# Editing a minibinder against pyridoxamine 5'-phosphate oxidase

The target, bacterial pyridoxamine 5'-phosphate oxidase: MVEKQIKHVLKKRDRLLASAKTLGISVLVYEENVPFADVGYAPFIRAEGCFYIYSSHLSSHIRALINGSEARFFLIEDEEKSTNIWARVRLKFSADVLELARDDQRFSSLCSQIGKVHGPVMEMIRNFEDFHLFEIHPRHGTLVTGFAQAFSVSGSAFELTEHLRMS

The starting binder: SSAERRLRRAQAGVAVVKNRGRQFREFSRRKLREARRSARSSGESVDAALAAARAQLRSQGQFLVDFVLANADPDVLRLLRQQ

Here is the predicted structure of the unmutated complex.
Amino acid sequence: MVEKQIKHVLKKRDRLLASAKTLGISVLVYEENVPFADVGYAPFIRAEGCFYIYSSHLSSHIRALINGSEARFFLIEDEEKSTNIWARVRLKFSADVLELARDDQRFSSLCSQIGKVHGPVMEMIRNFEDFHLFEIHPRHGTLVTGFAQAFSVSGSAFELTEHLRMS
Amino acid sequence: SSAERRLRRAQAGVAVVKNRGRQFREFSRRKLREARRSARSSGESVDAALAAARAQLRSQGQFLVDFVLANADPDVLRLLRQQ
């Protein structure tokens, strides 16, 4: 991979992270010891490399996060902005997930930041008892920016660690 | 039993939705009081300020309804429809 191609990959990564507004969430849940995959999404903000979501335990994927279920996270460029539907820029990653309690000193500030990004509904829901705030700290993932442009990434900055290819 | 646990979970979800109605009514009363006070302080029409606040509240109320429909478990929705 030449240096110009790496810079182009990083630019696509950064554009995806700057433009995305919702975070895809996949969880593994158990019902009577039988595993099921569940999926959902939440609006997010990103601050200091972590993702923050605020959502209701009416949603099963949120209840799964509260219970510490295995989870994976997903970002993909908008369909309208894709030049090739088969090769949309996308990022999936594992993370450490921490619920921030309402008495956490950061809770009010993060709620205000979410409201600045996603609008005034946040003022209404921030006091609803069924809503929970999560800090999602990325660990490892895969970034795809085009055909033959798949990379392992690491850490909250999603640094490229390996170009994934057959040989 | 697993059926009893599923019913209790669904009933808990219904309680969340009903409590949200109460919370929204309290939020609405507060927003209307704020709109009235602000209009009086600035010399603006109270009637116009209340009309604008009510329009925003209608939109926010619709969001809450839509959120429940999109996110609540099917069992919760079934119990809500029986009421």
């Amino acid at each position: 991979m030449v240096e110009k191609q790496i810079k182009h990959v990083l630019k696509k990564r950064d554009r995806l992270l700057a433009s995305a507004k919702t975070l895809g969430i996949s969880v593994l849940v158990y019902e009577e010891n039988v595993p099921f995959a569940d999926v959902g999404y939440a609006p997010f903000i990103r601050a200091e490399g972590c993702f923050y979501i605020y959502s209701s335990h009416l949603s099963s994927h949120i209840r799964a996060l509260i219970n510490g279920s295995e989870a994976r996270f997903f970002l993909i460029e908008d369909e309208e902005k894709s030049t090739n539907i088969w090769a949309r820029v996308r990022l999936k990653f594992s993370a450490d997930v921490l619920e921030l309690a309402r008495d956490d000193q950061r809770f009010s500030s993060l709620c205000s930041q979410i409201g600045k990004v996603h609008g005034p509904v946040m003022e209404m829901i921030r006091n609803f008892e069924d809503f929970h705030l999560f800090e999602i700290h990325p660990r490892h993932g895969t970034l795809v920016t085009g055909f033959a442009q798949a990379f392992s990434v690491s850490g909250s900055a999603f640094e490229l660690t390996e170009h994934l290819r057959m040989s | 039993s697993s059926a009893e646990r599923r019913l209790r979970r669904a009933q808990a979800g219904v309680a969340v939705v009903k409590n949200r109605g109460r919370q929204f009514r309290e939020f609405s009363r507060r927003k209307l009081r704020e709109a009235r006070r602000s209009a009086r302080s600035s010399g603006e029409s109270v009637d116009a300020a209340l009309a604008a606040a009510r329009a925003q509240l209608r939109s926010q109320g619709q969001f809450l309804v839509d959120f429940v429909l999109a996110n609540a478990d099917p069992d919760v929705l079934r119990l809500l429809r029986q009421q």

The site includes the target's helical Pro120, Val121 and Met124, nearby Leu58, Phe128 and Phe131, and charged Glu32, Arg63, Glu123, Glu129 and Asp130. The 83-residue binder meets it with two helices and a loop.

All structures and outcomes here come from computation, not measurement. Each design edits the baseline, the best binder so far.

## Phe27 to Leu and Asp73 to Tyr

Phe27, in helix 1, rests on target Glu123 and Met124, while Asp73, in the loop, forms a salt bridge with target Arg63. In terms of predicted binding, the pair is a step backward. No reliable pose emerges, so contacts cannot apportion the blame.

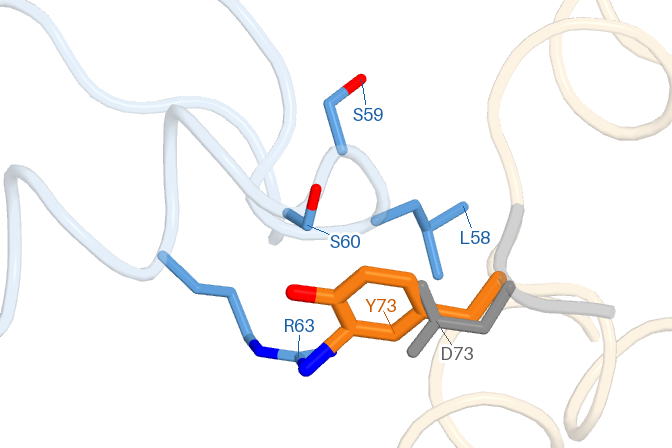
Asp73 to Tyr near Leu58, Ser59 and Arg63, with the old side chain gray, the new orange and target residues blue. In every panel, a dashed line is a polar contact in that particular model; the text counts only contacts that most of the models share.

## Lys31 to Gln and Gln56 to Lys

Lys31, in helix 1, pairs with target Glu123; Gln56, in helix 2, has no stable partner. With these edits, the modelled complex strengthens, and both enter the baseline. Gln31 only grazes Glu123 and Lys56 makes no lasting contact, though Val16 reaches target His57 and Gln23 hydrogen-bonds to the target's Glu129 backbone. Neither edit can be credited alone.

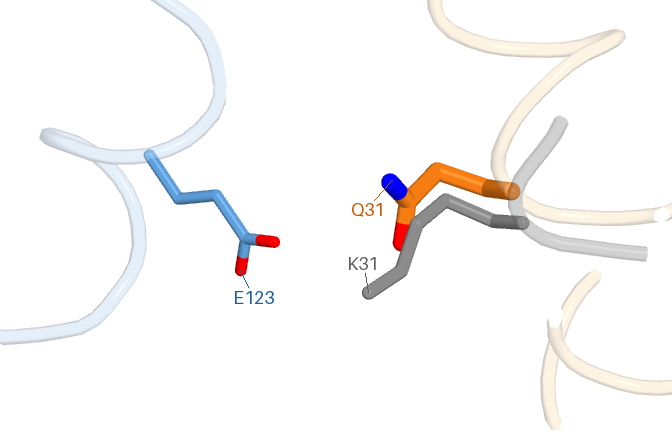
Lys31 to Gln beside target Glu123.

## Gln23 to Leu and Phe24 to Val

In helix 1, Gln23 hydrogen-bonds to the target backbone at Asn127 and Glu129, and Phe24 lies against target Met124. Predicted binding worsens sharply. Leu23 touches target Phe128 but cannot make those bonds, and Val24 scarcely reaches Met124. Either loss could matter.

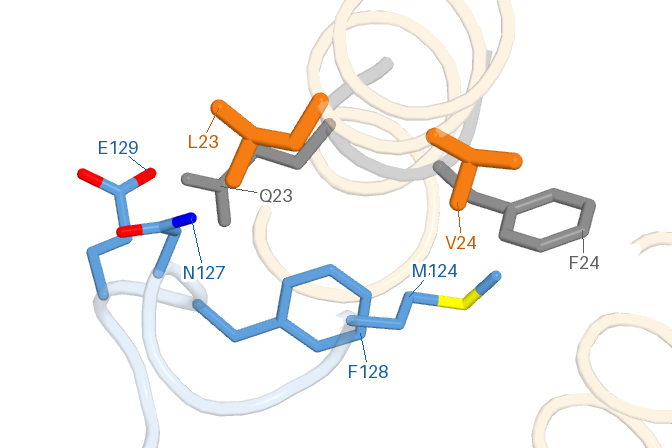
Gln23 to Leu and Phe24 to Val near target Met124, Asn127, Phe128 and Glu129.

## Asn19 to Leu

Asn19, in helix 1, hydrogen-bonds to target Glu129. For predicted binding, this edit is a large setback. The pose becomes uncertain, perhaps because leucine offers the carboxylate no donor.

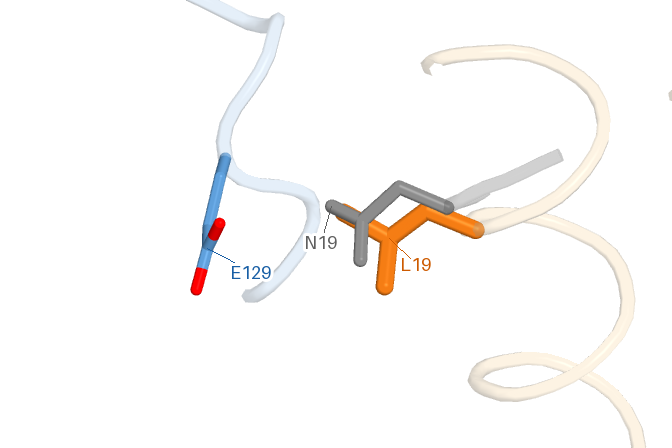
Asn19 to Leu beside target Glu129.

## Gln23 to Ile

Gln23 lies against target Phe128 and Glu129 while bonding to the backbone there. Owing to this edit, the modelled complex weakens greatly, with no dependable pose. Like leucine, isoleucine lacks the amide, suggesting that this loop needs a polar partner.

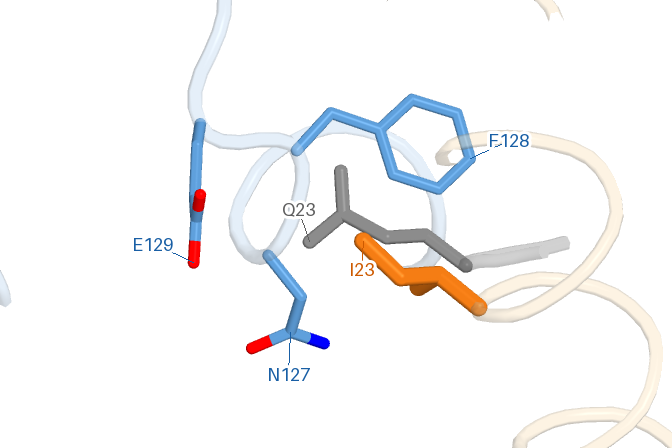
Gln23 to Ile near target Asn127, Phe128 and Glu129.

## Gln60 to Phe

Gln60, in helix 2, touches target Met124. Predicted binding improves, and Phe60 joins the baseline. The ring spans target Pro120, Val121 and Met124. Covering this nonpolar patch probably outweighs the contacts lost elsewhere, including Asn19's hydrogen bond.

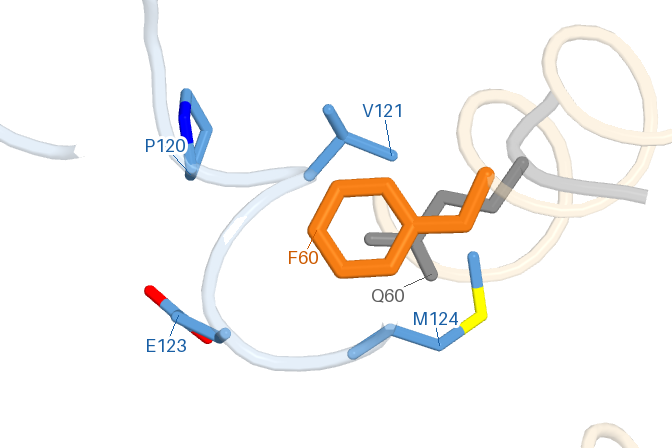
Gln60 to Phe near target Pro120, Val121 and Met124.

## Ser2 to Gly and Val17 to Ala

In helix 1, Ser2 touches target Glu32 and Val17 meets target Leu58. In predicted binding, the design falls behind the baseline. Gly2 hardly contacts Glu32 and Ala17 loses Leu58. Reduced packing or glycine's flexibility could be responsible.

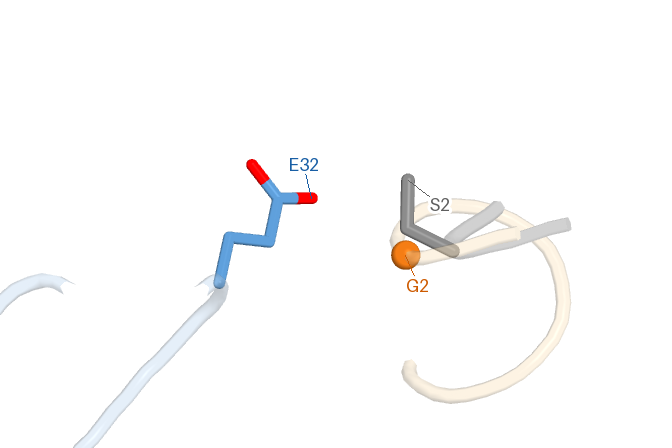
Ser2 to Gly beside target Glu32.

## Phe24 to Asp

Phe24 sits against target Met124. With this edit, the modelled complex becomes much weaker. Asp24 only brushes target Met124 and Phe128. Valine also fell short, so this nonpolar surface probably calls for reach as well as hydrophobicity.

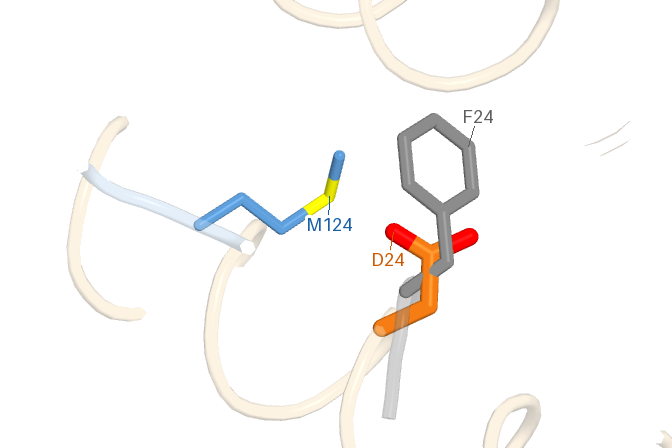
Phe24 to Asp beside target Met124.

## Asp73 to His

Asp73 pairs with target Arg63. Here predicted binding worsens. His73 loses the salt bridge and merely grazes target Leu58. Neither histidine nor the earlier tyrosine supplies the negative charge that seems useful here.

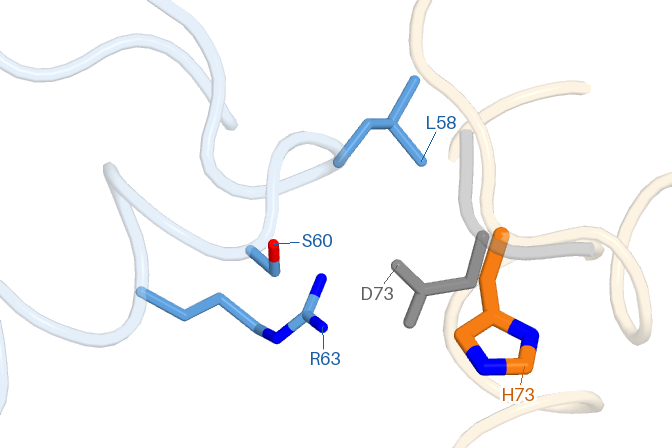
Asp73 to His near target Leu58, Ser60 and Arg63.

## Val16 to Ala

Val16, in helix 1, contacts target Leu58 and Asp130. For predicted binding, the edit is a large step backward. Ala16 keeps only Asp130, so valine's branched side chain probably matters for covering Leu58.

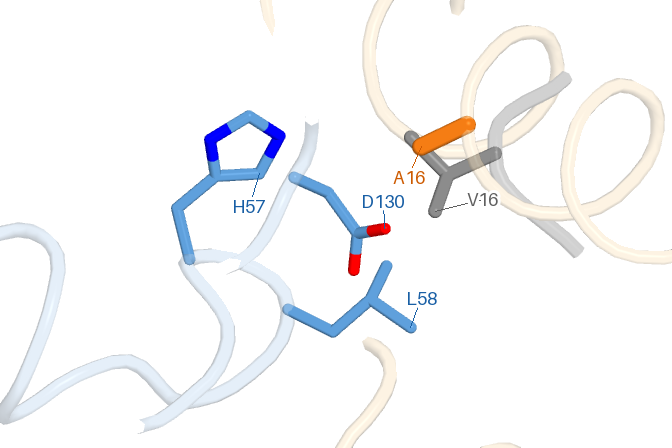
Val16 to Ala near target His57, Leu58 and Asp130.

## Leu64 to Phe

Leu64, in helix 2, nestles against target Met124 and Phe128. Owing to this edit, the modelled complex weakens markedly. Phe64 holds neither contact, suggesting that the rigid ring fits poorly where leucine sat.

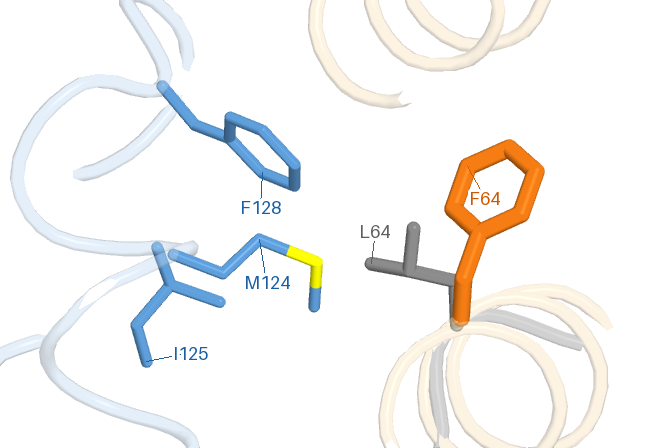
Leu64 to Phe near target Met124, Ile125 and Phe128.

## Phe67 to Leu and Ala72 to Arg

Phe67, in helix 2, covers target Ser56 and Phe131; Ala72, in the loop, grazes target Leu58. Predicted binding declines. Leu67 keeps only Phe131, and Arg72 finds no regular partner. Asn71's hydrogen bond to target Ser59 and Asp73's salt bridge also disappear. Either edit may have shifted this end of the interface.

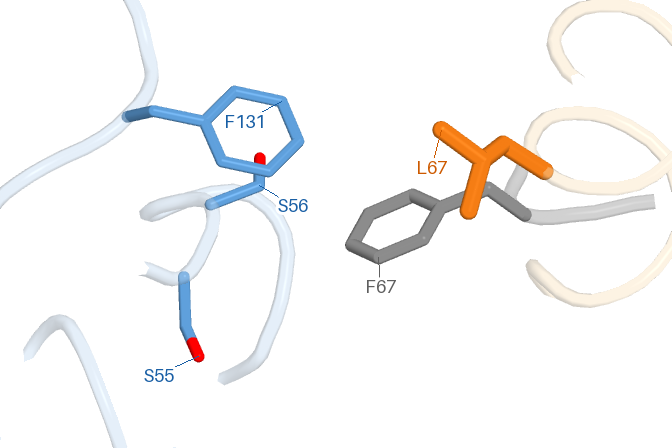
Phe67 to Leu near target Ser55, Ser56 and Phe131.

## Arg20 to Met

Arg20, in helix 1, hydrogen-bonds to target Ser56, touches Phe128 and forms a salt bridge with Asp130. In terms of predicted binding, the edit is a large improvement, and Met20 is carried forward.

Methionine lies against target Phe128 and Asp130. Elsewhere, Val16 regains target His57, and Asn19 and Arg22 engage target Glu129. A neutral, flexible chain may fit better here while avoiding the cost of stripping water from a charge.

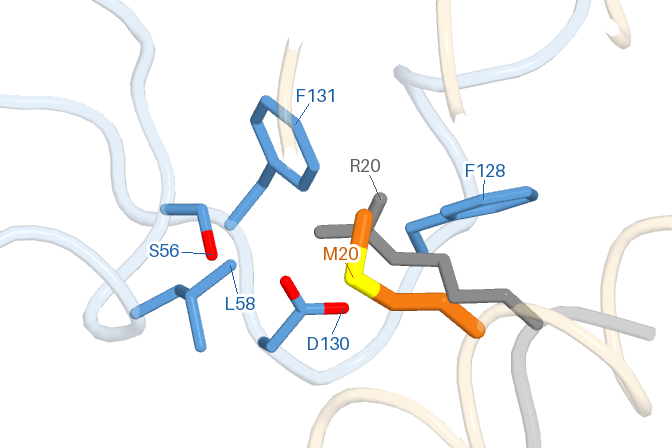
Arg20 to Met near target Ser56, Phe128 and Asp130.

## Val16 to Gln and Phe60 to Ala

Val16 now contacts target His57, Leu58 and Asp130, while Phe60 covers target Pro120, Val121 and Met124. With both edits, the modelled complex weakens greatly. Gln16 hydrogen-bonds to His57 but leaves Asp130, and Ala60 keeps only Met124. Salt bridges from Arg22 to target Glu129 and Lys56 to target Glu123 also go. Lost nonpolar packing is a plausible cause, though the edits' shares are unknown.

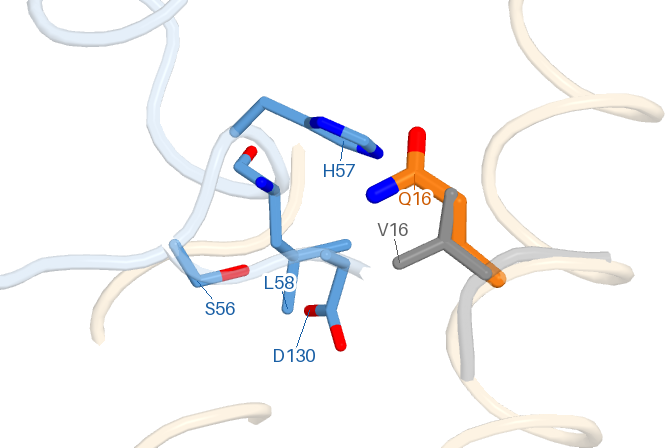
Val16 to Gln near target His57, Leu58 and Asp130.

## Phe27 to Leu

Phe27 rests on target Glu123 and Met124. With this edit alone, predicted binding worsens. Leu27 retains only Met124, while Met20 loses target Phe128 and Phe24 loses Met124. Although Phe60 gains contacts, the ring at 27 seems to help seat helix 1.

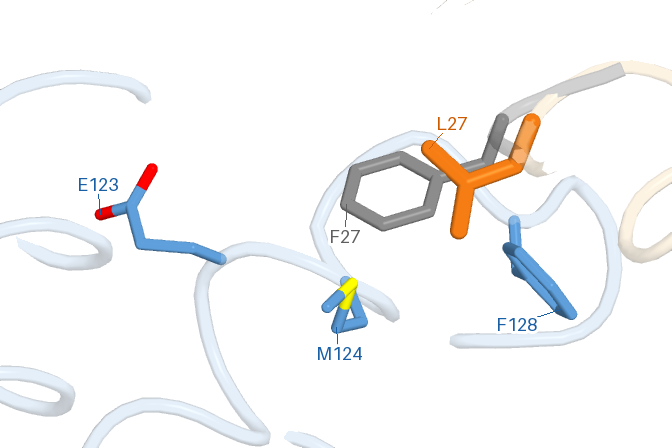
Phe27 to Leu near target Glu123, Met124 and Phe128.

## Met20 to Lys

Met20 lies against target Phe128 and Asp130. For predicted binding, the edit is a step backward. Lys20 restores a salt bridge to Asp130 and touches target Leu58, but Arg22 loses target Glu129 and Val68 loses Leu58. Both arginine and lysine trail methionine, suggesting that this salt bridge does not repay the cost of burying a charge.

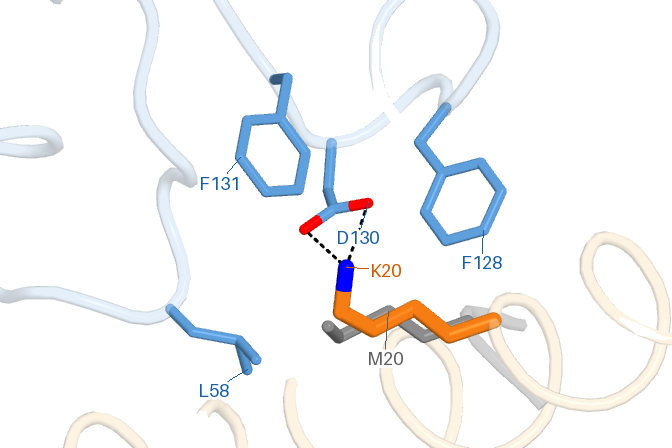
Met20 to Lys near target Leu58, Phe128 and Asp130.

## The resulting binder

The best design overall: SSAERRLRRAQAGVAVVKNMGRQFREFSRRQLREARRSARSSGESVDAALAAARAKLRSFGQFLVDFVLANADPDVLRLLRQQ

It carries Arg20 to Met, Lys31 to Gln, Gln56 to Lys and Gln60 to Phe. Its interface is confidently modelled, and its predicted binding far exceeds the start's.

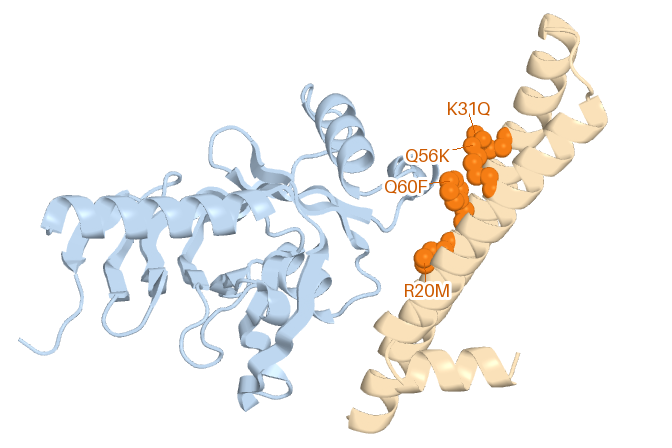
The final complex, target pale blue and binder pale orange, with side chains changed from the start as orange spheres.

## What the target wants

The predictions favor fitted nonpolar side chains around target Met124 and Phe128: methionine at binder position 20, phenylalanine at 24, 27 and 60, and leucine at 64. Valine at 16 covers target Leu58. Val17 and Phe67 are supported less firmly, having been changed only in paired edits.

They also favor hydrogen-bonding amides at 19 and 23, facing the target's Glu129 loop, and an acid at 73, facing target Arg63.

They disfavor shrinking the packing residues, an aromatic ring at 64, hydrophobic replacements at 19 or 23, and charge at 20 or 24. A nearby opposite charge on the target does not guarantee that a charged residue is the best choice.